Designing an antibody Fv against an HNH nuclease domain

The target is an HNH nuclease domain-containing protein from Undibacterium, and the sequence shown may be just one domain of it. The site is a patch of loops and short strands, where acidic residues sit beside exposed hydrophobic ones. The binder is an antibody Fv with a heavy chain (HC) and a light chain (LC), each numbered sequentially.

Target: MSGNDPDVCRKDQCGAWICRKYYGNRESQYGWEIDHIKPESEEGGDELSNLRPLQWENNARKQEGRLTCPVTASGKNNISSN

Starting design: VH: EVQLVESGGGLIQPGGSLRLSCAASGLTVRKWLMSWVRQAPGKGLEWVSVIVTESLTYYADSVKGRFTISRDNSKNTLYLQMNSLRAEDTAVYYCARGVLIENSWGQGTLVTVSS VL: DIQMTQSPSSLSASVGDRVTITCQASQDISSRLNWYQQKPGKAPKLLIYDASKLRTGVPSRFSGSGSGTDFTFTISSLQPEDIATYYCQQRLLENVTFGQGTRLEIK

Computed backbone of the complex, before any changes:
């Protein structure tokens, strides 16, 4: 795959690249997961208004459901803030 | 009250095709993640497919390339197009709201693939 | 697909016994693990979500624990109405997978 094709890759709410084919792939910088805006621990459901795609690290490093957005795009790649 | 009613099952020979339907009431299928789950007679549960959006669908490895999940929002109905059916596809097929399948299961629809 | 291995496949116990069922994931799923109860001819019922959180209305004799790849489901004192097949399910991804099930019977 050459470059970040808009039909294949998009940005998540944090501005990080996510690519369609890397859904569920935590070994790729472009890997992503579906996040519940209202967490399941707070009885958030599977209605689409409660779902958003997030780059997997942005998803994993939320603080009590709040996005901290450690990963953002830089050119064709993502960069992480520790 | 959410009701999901599956239909379209039957007896089919290997290699054949069927389309399953899931008529919904008490929810708008367009607004929910929707899935198909199956259970072979006397066996455990097996997830089959999920539709998140019209362009975002996922399939179990065992059915990938043969099954297609879709929905018709004007009829509030979920579909599963099953092609190239095999004996191991024999099961009761249930549709479900989300991947939390409580309260969303009805009687299901039986698909039997046999010569 | 993430493989879920459930143990034992069947179990027989007396009323009042402590029952333990285990589930192992083929990769780290954090705490994204649910437990379901299915009675014959009925749809599965969610008992526990996120490994350890009891759903509202579920009796407190049911509990779960674990994180990563190894998970445990426990009934502290078995009741006659607990006869069912129990399934674990990973929910790390929307392409979920189930364990093979554990059939629980009263002896």
């Amino acid at each position: 795959m050459s470059g970040n094709d808009p039909d294949v890759c998009r940005k998540d709410q944090c501005g990080a690249w996510i690519c369609r084919k890397y859904y569920g792939n935590r070994e790729s910088q472009y890997g992503w997961e579906i996040d519940h805006i209202k967490p399941e621990s707070e009885e958030g459901g599977d209605e689409l208004s409660n779902l958003r795609p997030l780059q997997w690290e942005n998803n994993a490093r939320k603080q009590e459901g709040r996005l901290t957005c450690p990963v953002t795009a830089s050119g064709k790649n993502n960069i992480s803030s520790n | 009250e959410v009701q999901l009613v599956e239909s379209g099952g039957g007896l089919i020979q290997p290699g054949g095709s069927l389309r399953l339907s899931c008529a919904a009431s008490g929810l708008t299928v367009r607004k929910w993640l929707m899935s198909w789950v199956r259970q072979a007679p006397g066996k455990g549960l097996e997830w089959v497919s999920v539709i998140v959006t019209e362009s975002l669908t996922y399939y179990a490895d065992s059915v990938k390339g043969r099954f297609t999940i879709s929905r018709d929002n004007s009829k509030n109905t979920l579909y599963l197009q099953m092609n190239s059916l095999r004996a191991e596809d024999t099961a009761v097929y249930y549709c479900a709201r989300g991947v939390l399948i409580e309260n969303s299961w009805g009687q299901g629809t039986l698909v039997t693939v046999s010569s | 697909d993430i493989q879920m291995t459930q143990s034992p496949s069947s179990l027989s116990a007396s009323v009042g016994d402590r029952v333990t069922i285990t589930c192992q994931a083929s990769q780290d799923i954090s705490s994204r693990l649910n437990w379901y109860q299915q009675k014959p001819g009925k749809a599965p019922k969610l008992l526990i979500y996120d490994a350890s959180k009891l759903r509202t209305g579920v009796p407190s004799r049911f509990s779960g624990s674990g994180s990563g790849t190894d998970f445990t489901f426990t009934i502290s004192s078995l009741q006659p109405e607990d006869i069912a097949t129990y399934y674990c399910q990973q929910r790390l991804l929307e392409n979920v997978t189930f364990g093979q099930g554990t059939r629980l019977e009263i002896k």

Every structure and outcome here comes from a prediction model, and none has been tested experimentally.

At the start, HC Lys31, Trp32 and Leu33 lie along the target's Asp46 to Leu48 loop. HC Tyr58, LC Leu93 and LC Glu94 gather around target Tyr23, while LC Arg32 and Arg91 reach acidic residues. Each step makes several edits to the parent sequence, the best design so far, so an outcome belongs to the whole set.

1. What happens with HC Y58W and LC R91S+L93I? The variant is a poorer predicted binder, and the parent sequence stays. In the parent, HC Tyr58 rests on target Tyr23, LC Leu93 on Tyr23 and Gly24, and LC Arg91 forms salt bridges with target Glu40 and Asp46. The variant has no dependable pose, so its contacts are unknown. Losing a positive charge beside those acids may hurt, as may reshaping the residues around Tyr23.

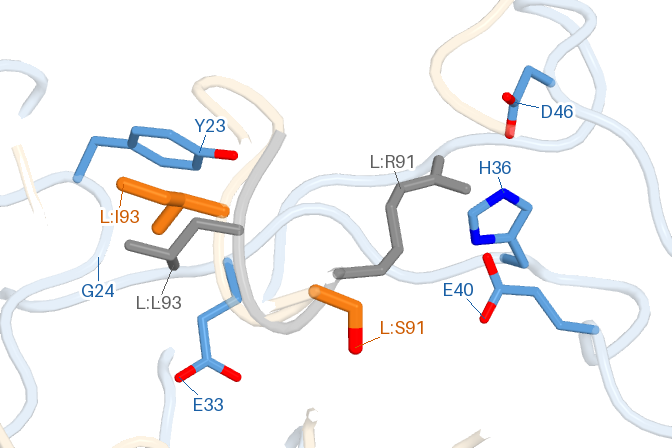
LC L93I and R91S near target Tyr23, Gly24, Glu40 and Asp46, with old side chains gray, new ones orange and target residues blue. In every panel, a dashed line is a polar contact in that particular model; the text follows the consensus of the predictions, so the two can differ.

2. How does HC L33I+L100Y with LC L93N fare? The calculation disfavors it, and the edits are dropped. HC Leu33 normally makes a backbone hydrogen bond with target Asp46 and lies against Leu51, while HC Leu100 only grazes Glu40 and Asp46. The model cannot place this variant reliably. Isoleucine's branch near the backbone might disturb the first contact, and a polar LC Asn93 may cover target Tyr23 less well than leucine.

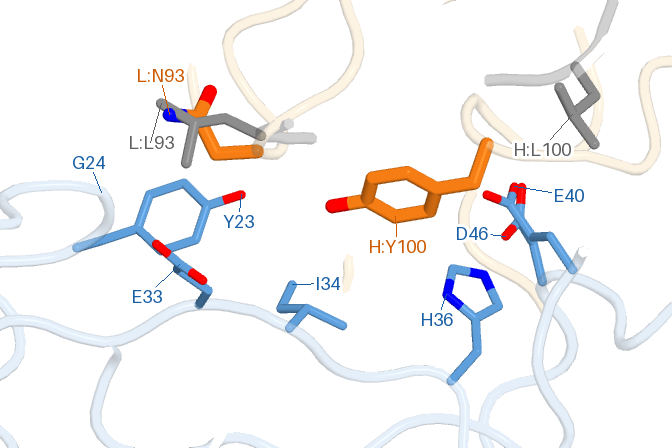
HC L100Y and LC L93N, laid onto the earlier design's pose, near target Tyr23, Ile34, His36 and Asp46.

3. What about HC K31Y+G98R with LC N95M? Binding is predicted to be weaker, so the parent is kept. HC Lys31 bonds to target Leu48 backbone to backbone, which tyrosine could in principle also do. HC Gly98 just brushes target Asp46, and LC Asn95 brushes Tyr23. Arginine near an aspartate sounds attractive, but a glycine site may have no room for it. With no trustworthy pose, that remains a guess.

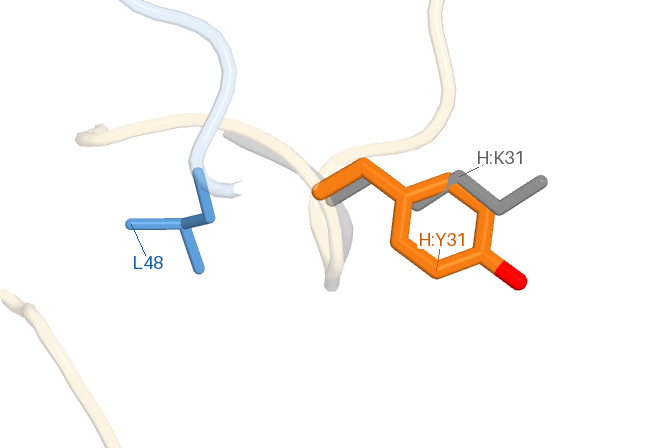
HC K31Y beside target Leu48.

4. What do HC V29F and LC E94Q+N95L do? They give a poorer predicted binder with an uncertain pose, and are set aside. HC Val29 has no lasting contact with the target. LC Glu94 makes a backbone hydrogen bond to target Tyr23 and leans on Ile34, but sits near the like charge of Asp46. Glutamine should remove that repulsion, so the old contacts do not readily explain the loss.

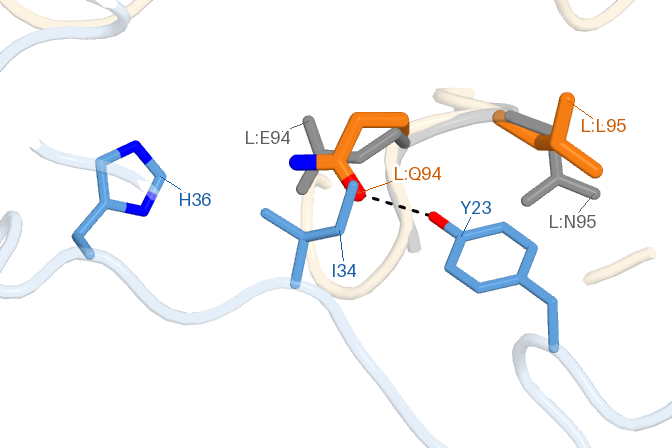
LC E94Q and N95L near target Tyr23, Ile34 and His36.

5. Where does HC V99N+I101Y with LC Y49H lead? This variant is predicted to bind far more tightly and becomes the parent sequence. HC Asn99 keeps valine's backbone hydrogen bond to target Asp46, and HC Tyr101, like the isoleucine before it, finds no steady partner. LC Tyr49, a framework residue, lay against target Glu40 and Ser41; histidine still touches Ser41 and now hydrogen bonds to the Glu40 backbone. HC Glu102 also gains a bond to the Asp46 backbone, despite their like charges. These bonds may help, though they seem modest for so large a gain.

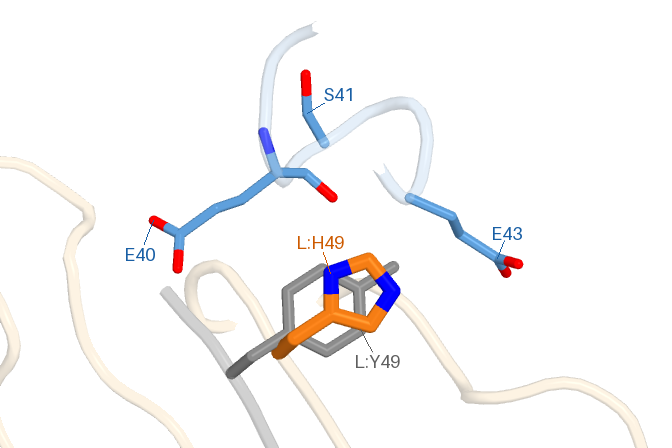
LC Y49H near target Glu40, Ser41 and Glu43.

6. What comes of HC L100F with LC E94Y+N95Q? The calculation strongly favors them, and all are carried forward. Where HC Leu100 had no steady contact, phenylalanine settles against target Ile34, His36 and Asp46 and makes a backbone hydrogen bond to Asp46. LC Tyr94 keeps glutamate's contacts with target Tyr23 and Ile34 without its charge, and LC Gln95 adds a hydrogen bond to Tyr23.

The pose shifts as well. HC Tyr101 now meets target His36 and bonds through its backbone to Asp46, and HC Asn103 bonds to Glu40. HC Ser55, Leu56 and Glu102 lose their links to target Arg20, Trp32 and Asp46, respectively. A plausible reading is that the aromatic rings cover the Ile34 and His36 surface while seating the third HC loop against Asp46.

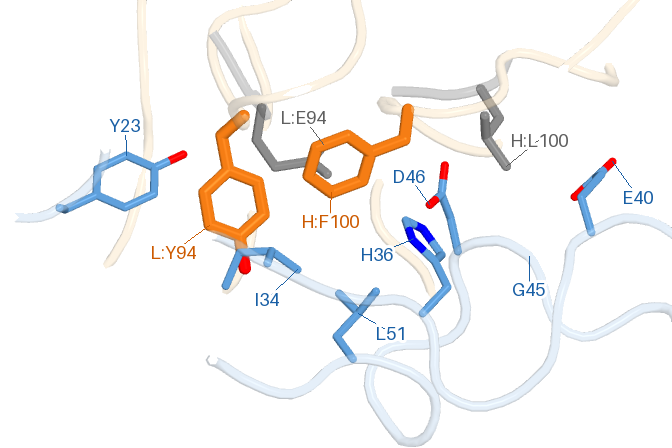
LC E94Y and HC L100F near target Tyr23, Ile34, His36 and Asp46.

7. What follows from HC F100L+Y101I with LC Q95L? Predicted binding is much weaker, and the parent stands. Restoring the original HC residues shifts the pose: Leu100 scarcely reaches target Asp46, and Ile101 lies against Glu40 and Asp46. Their packing on His36 and backbone bonds to Asp46 are gone, as is the bond from LC position 95 to target Tyr23. LC Asp28 and Ser30 also lose target Arg26. Some earlier hydrogen bonds return without making up the difference, which supports a role for the aromatic pair.

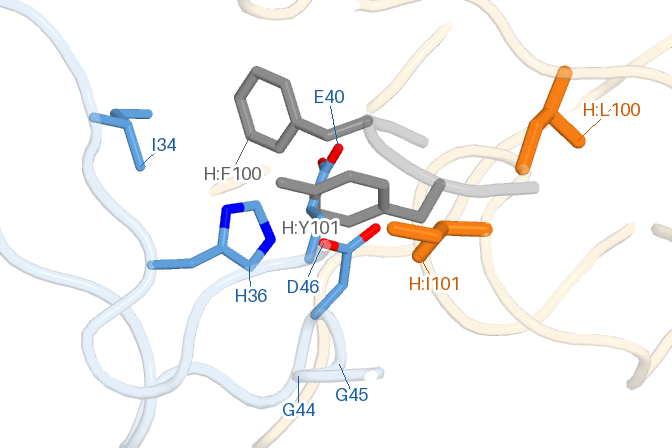
HC Y101I and F100L near target Ile34, His36, Glu40 and Asp46.

8. How do HC N99T and LC R32W+L93P turn out? The result is a much poorer predicted binder, with no settled pose, and is discarded. In the parent, HC Asn99 makes its backbone bond to target Asp46, and LC Arg32 now hydrogen bonds to Asn59, including its backbone. Tryptophan could hardly reproduce arginine's spread of donors, although it would remove a like charge near target Lys62. Proline at LC position 93 might also bend the loop that covers target Tyr23 and Gly24.

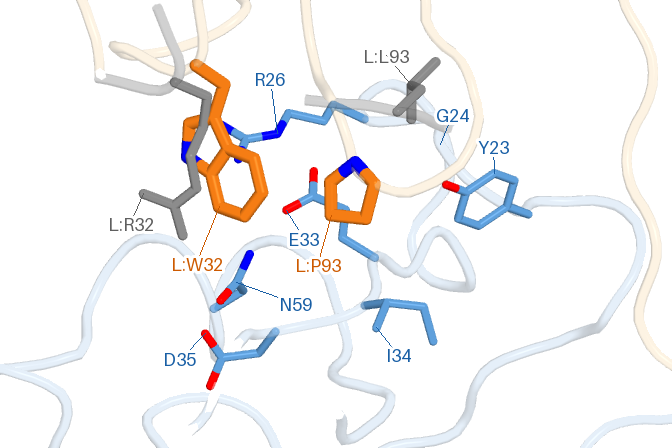
LC R32W and L93P near target Tyr23, Gly24, Arg26 and Asn59.

9. What is the effect of HC W32Y+Y101K with LC R91Y? The set is heavily disfavored by the calculation and is not kept. HC Trp32 lies across target Asp46 and Glu47, HC Tyr101 against His36 and Glu40, and LC Arg91 by now only skims His36. Lysine might suit the nearby acids, but it gives up a flat ring, and tyrosine offers less surface than tryptophan. The variant's placement is too uncertain to test either idea.

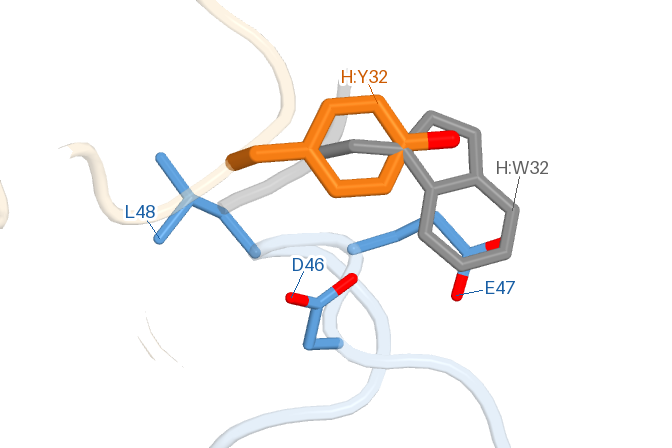
HC W32Y beside target Asp46, Glu47 and Leu48.

10. What do we get from HC W32F+G98I with LC H49Y? Predicted binding weakens sharply, so the parent remains. Again there is no reliable pose. Phenylalanine shrinks the HC ring over target Asp46 and Glu47, and isoleucine adds bulk where HC Gly98 skirts Asp46. The LC edit restores the original residue beside target Glu40 and Ser41, but cannot be judged apart from the others.

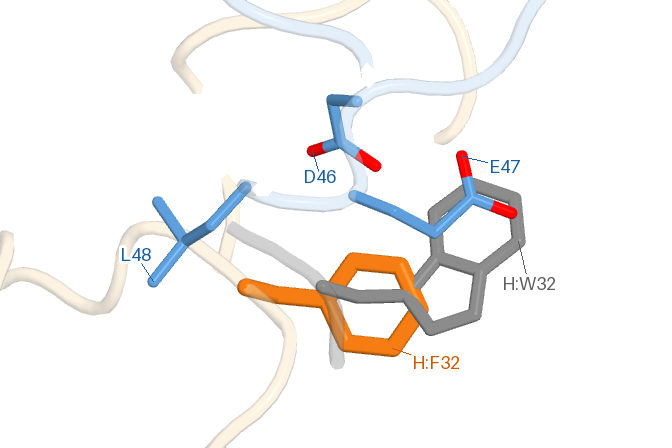
HC W32F beside target Asp46, Glu47 and Leu48.

11. How does the design respond to HC E102P with LC S30N+S31N? It is a better predicted binder and takes over as the parent sequence. LC Asn30 keeps serine's hydrogen bond to target Arg26 and also reaches Ala60, while LC position 31 still has no steady contact. HC Pro102 lightly touches target Asp46, where glutamate had no lasting hold. LC Tyr94 gains packing on target Tyr23, although the HC Asn103 bond to Glu40 and the LC Asp28 salt bridge to Arg26 disappear. Proline may help by stiffening the loop and removing a negative charge near an acidic surface.

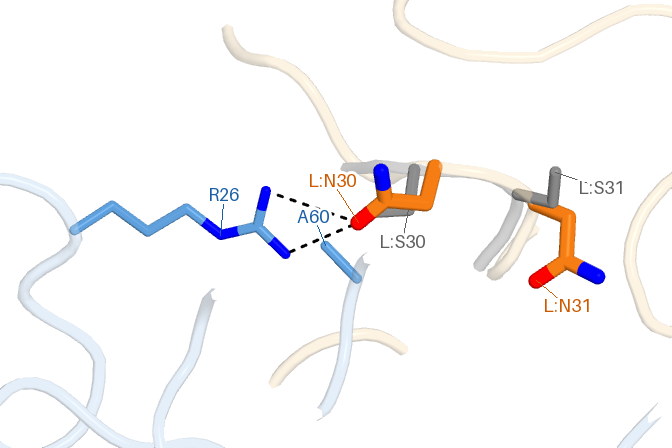
LC S30N and S31N near target Arg26 and Ala60.

12. What happens under HC Y58G with LC R32G+Y94N? This is a far poorer predicted binder, and the parent is retained. The glycines give up HC Tyr58's packing on target Tyr23 and LC Arg32's bonds to Asn59. LC Asn94 still bonds to and touches Tyr23 but no longer reaches Ile34. LC Asn30 and Leu92 lose their target contacts too. HC Val52 and Leu56 pick up some packing, apparently too little to replace the large side chains.

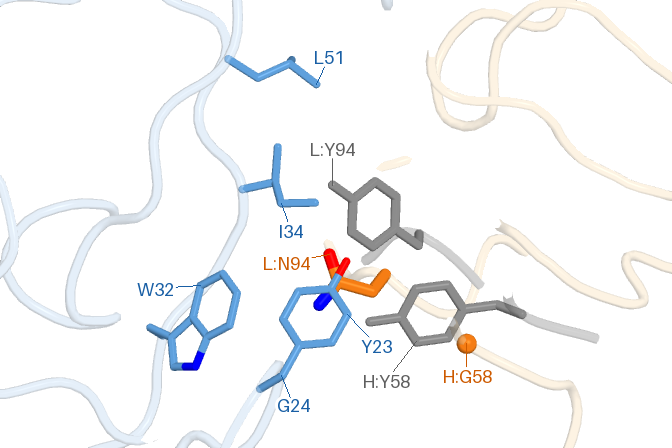
LC Y94N and HC Y58G near target Tyr23, Trp32 and Ile34.

13. And HC W32Y+N103G with LC R55K? The calculation disfavors this variant, and it goes no further. HC Tyr32 keeps tryptophan's contact with target Glu47 but loses Asp46. HC position 103 has no steady contact either way. LC Lys55 gains a salt bridge to target Glu40, while LC Arg32 comes near the like charge of Lys62. The smaller ring may be the cost, consistent with steps 9 and 10, and the new salt bridge does not rescue the set.

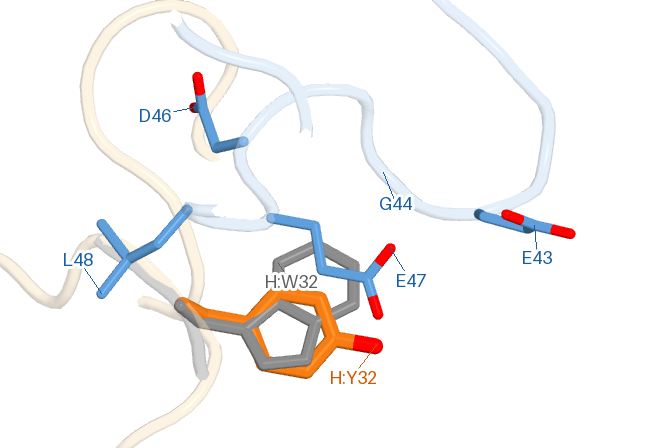
HC W32Y near target Asp46, Glu47 and Leu48.

14. What results from HC R97G with LC R91K+L93Y? The variant is predicted to bind much more weakly and is left behind. HC Arg97 has no steady target contact, LC Arg91 grazes target His36, and LC Leu93 rests on Tyr23. No convincing pose emerges, and the old contacts explain little. The arginines may support the antibody's own loops, or tyrosine may be too large for leucine's place.

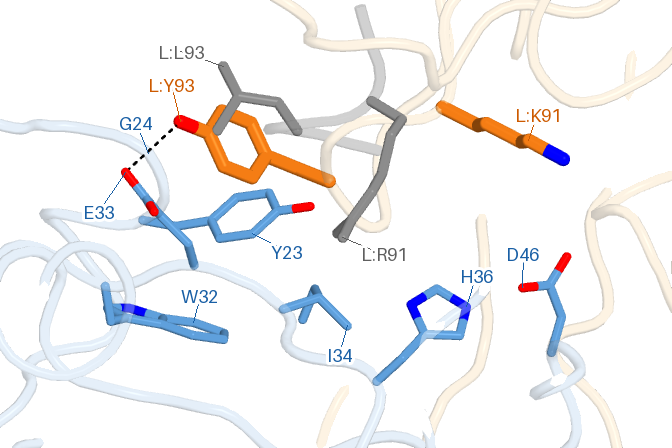
LC L93Y and R91K near target Tyr23, Gly24, His36 and Asp46.

15. How does HC G98R+P102R+N103D do? It is strongly disfavored by the calculation, leaving the parent in place. HC Gly98 and Pro102 both just touch target Asp46, and HC Asn103 has no steady partner. Despite arginines aimed at an acidic region, the model finds no secure pose. As in steps 3 and 10, a bulky residue at HC position 98 accompanies a loss, suggesting that loop shape matters more here than charge.

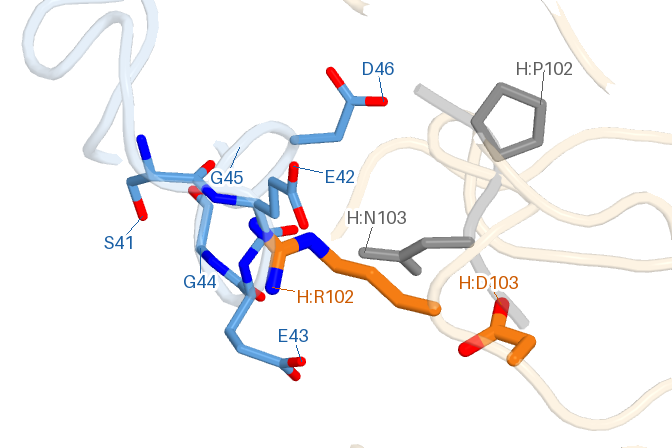
HC P102R and N103D, laid onto the earlier design's pose, near target Glu42, Glu43 and Asp46.

16. What does LC N30Y+L93V+Y94R bring? Predicted binding is far weaker, and the parent is unchanged, although most contacts survive. LC Tyr30 keeps the bond to target Arg26 and the touch on Ala60, adding packing on Arg26, and LC Val93 still meets Tyr23. LC Arg94 holds Tyr23 but loses Ile34, as asparagine did in step 12. HC Asn103 regains target Glu40, and LC Arg32 nears Lys62. Uncovering Ile34 may contribute, but the contacts only partly explain so large a drop.

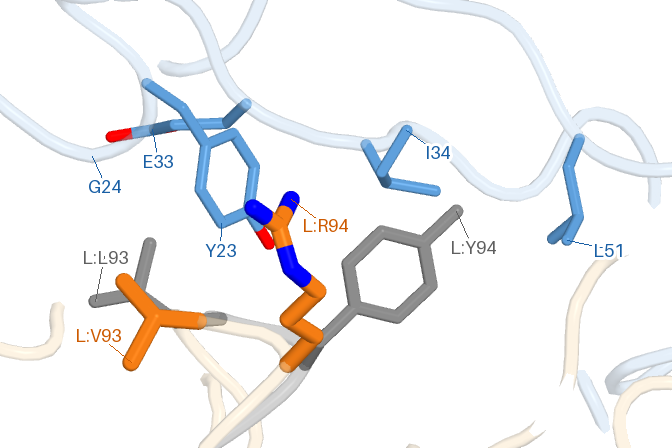
LC Y94R and L93V near target Tyr23, Gly24 and Ile34.

The best design is the one from step 11, carrying HC V99N+L100F+I101Y+E102P and LC S30N+S31N+Y49H+E94Y+N95Q. It is a far better predicted binder than the start, and the model is confident of its interface.

Final design: VH: EVQLVESGGGLIQPGGSLRLSCAASGLTVRKWLMSWVRQAPGKGLEWVSVIVTESLTYYADSVKGRFTISRDNSKNTLYLQMNSLRAEDTAVYYCARGNFYPNSWGQGTLVTVSS VL: DIQMTQSPSSLSASVGDRVTITCQASQDINNRLNWYQQKPGKAPKLLIHDASKLRTGVPSRFSGSGSGTDFTFTISSLQPEDIATYYCQQRLLYQVTFGQGTRLEIK

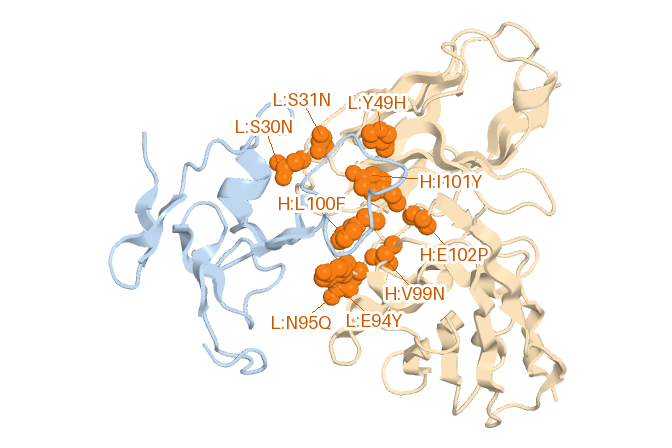
The whole final complex, with the target pale blue, the binder pale orange and side chains that differ from the start as orange spheres.

What, then, does this target want? The predictions favor backbone hydrogen bonds to its Asp46, from HC Leu33, Asn99, Phe100 and Tyr101, and to its Leu48, from HC Lys31. Around these they favor broad hydrophobic side chains: HC Trp32 over target Asp46 and Glu47, HC Leu33 against Leu51, and aromatic rings at HC positions 100 and 101 over the Ile34 and His36 surface. Target Tyr23 is best served by HC Tyr58, LC Leu93 and LC Tyr94, the last also reaching Ile34. At the edge, hydrogen-bonding side chains suit the site, with LC Asn30 meeting target Arg26 and LC Arg32 meeting Asn59.

The predictions argue against enlarging HC Gly98, shrinking HC Trp32, replacing LC Arg91 or Leu93, stripping the aromatic contacts, or adding positive charge to the third HC loop merely because the target is acidic. Since no edit was tried alone, these preferences are inferences from combinations.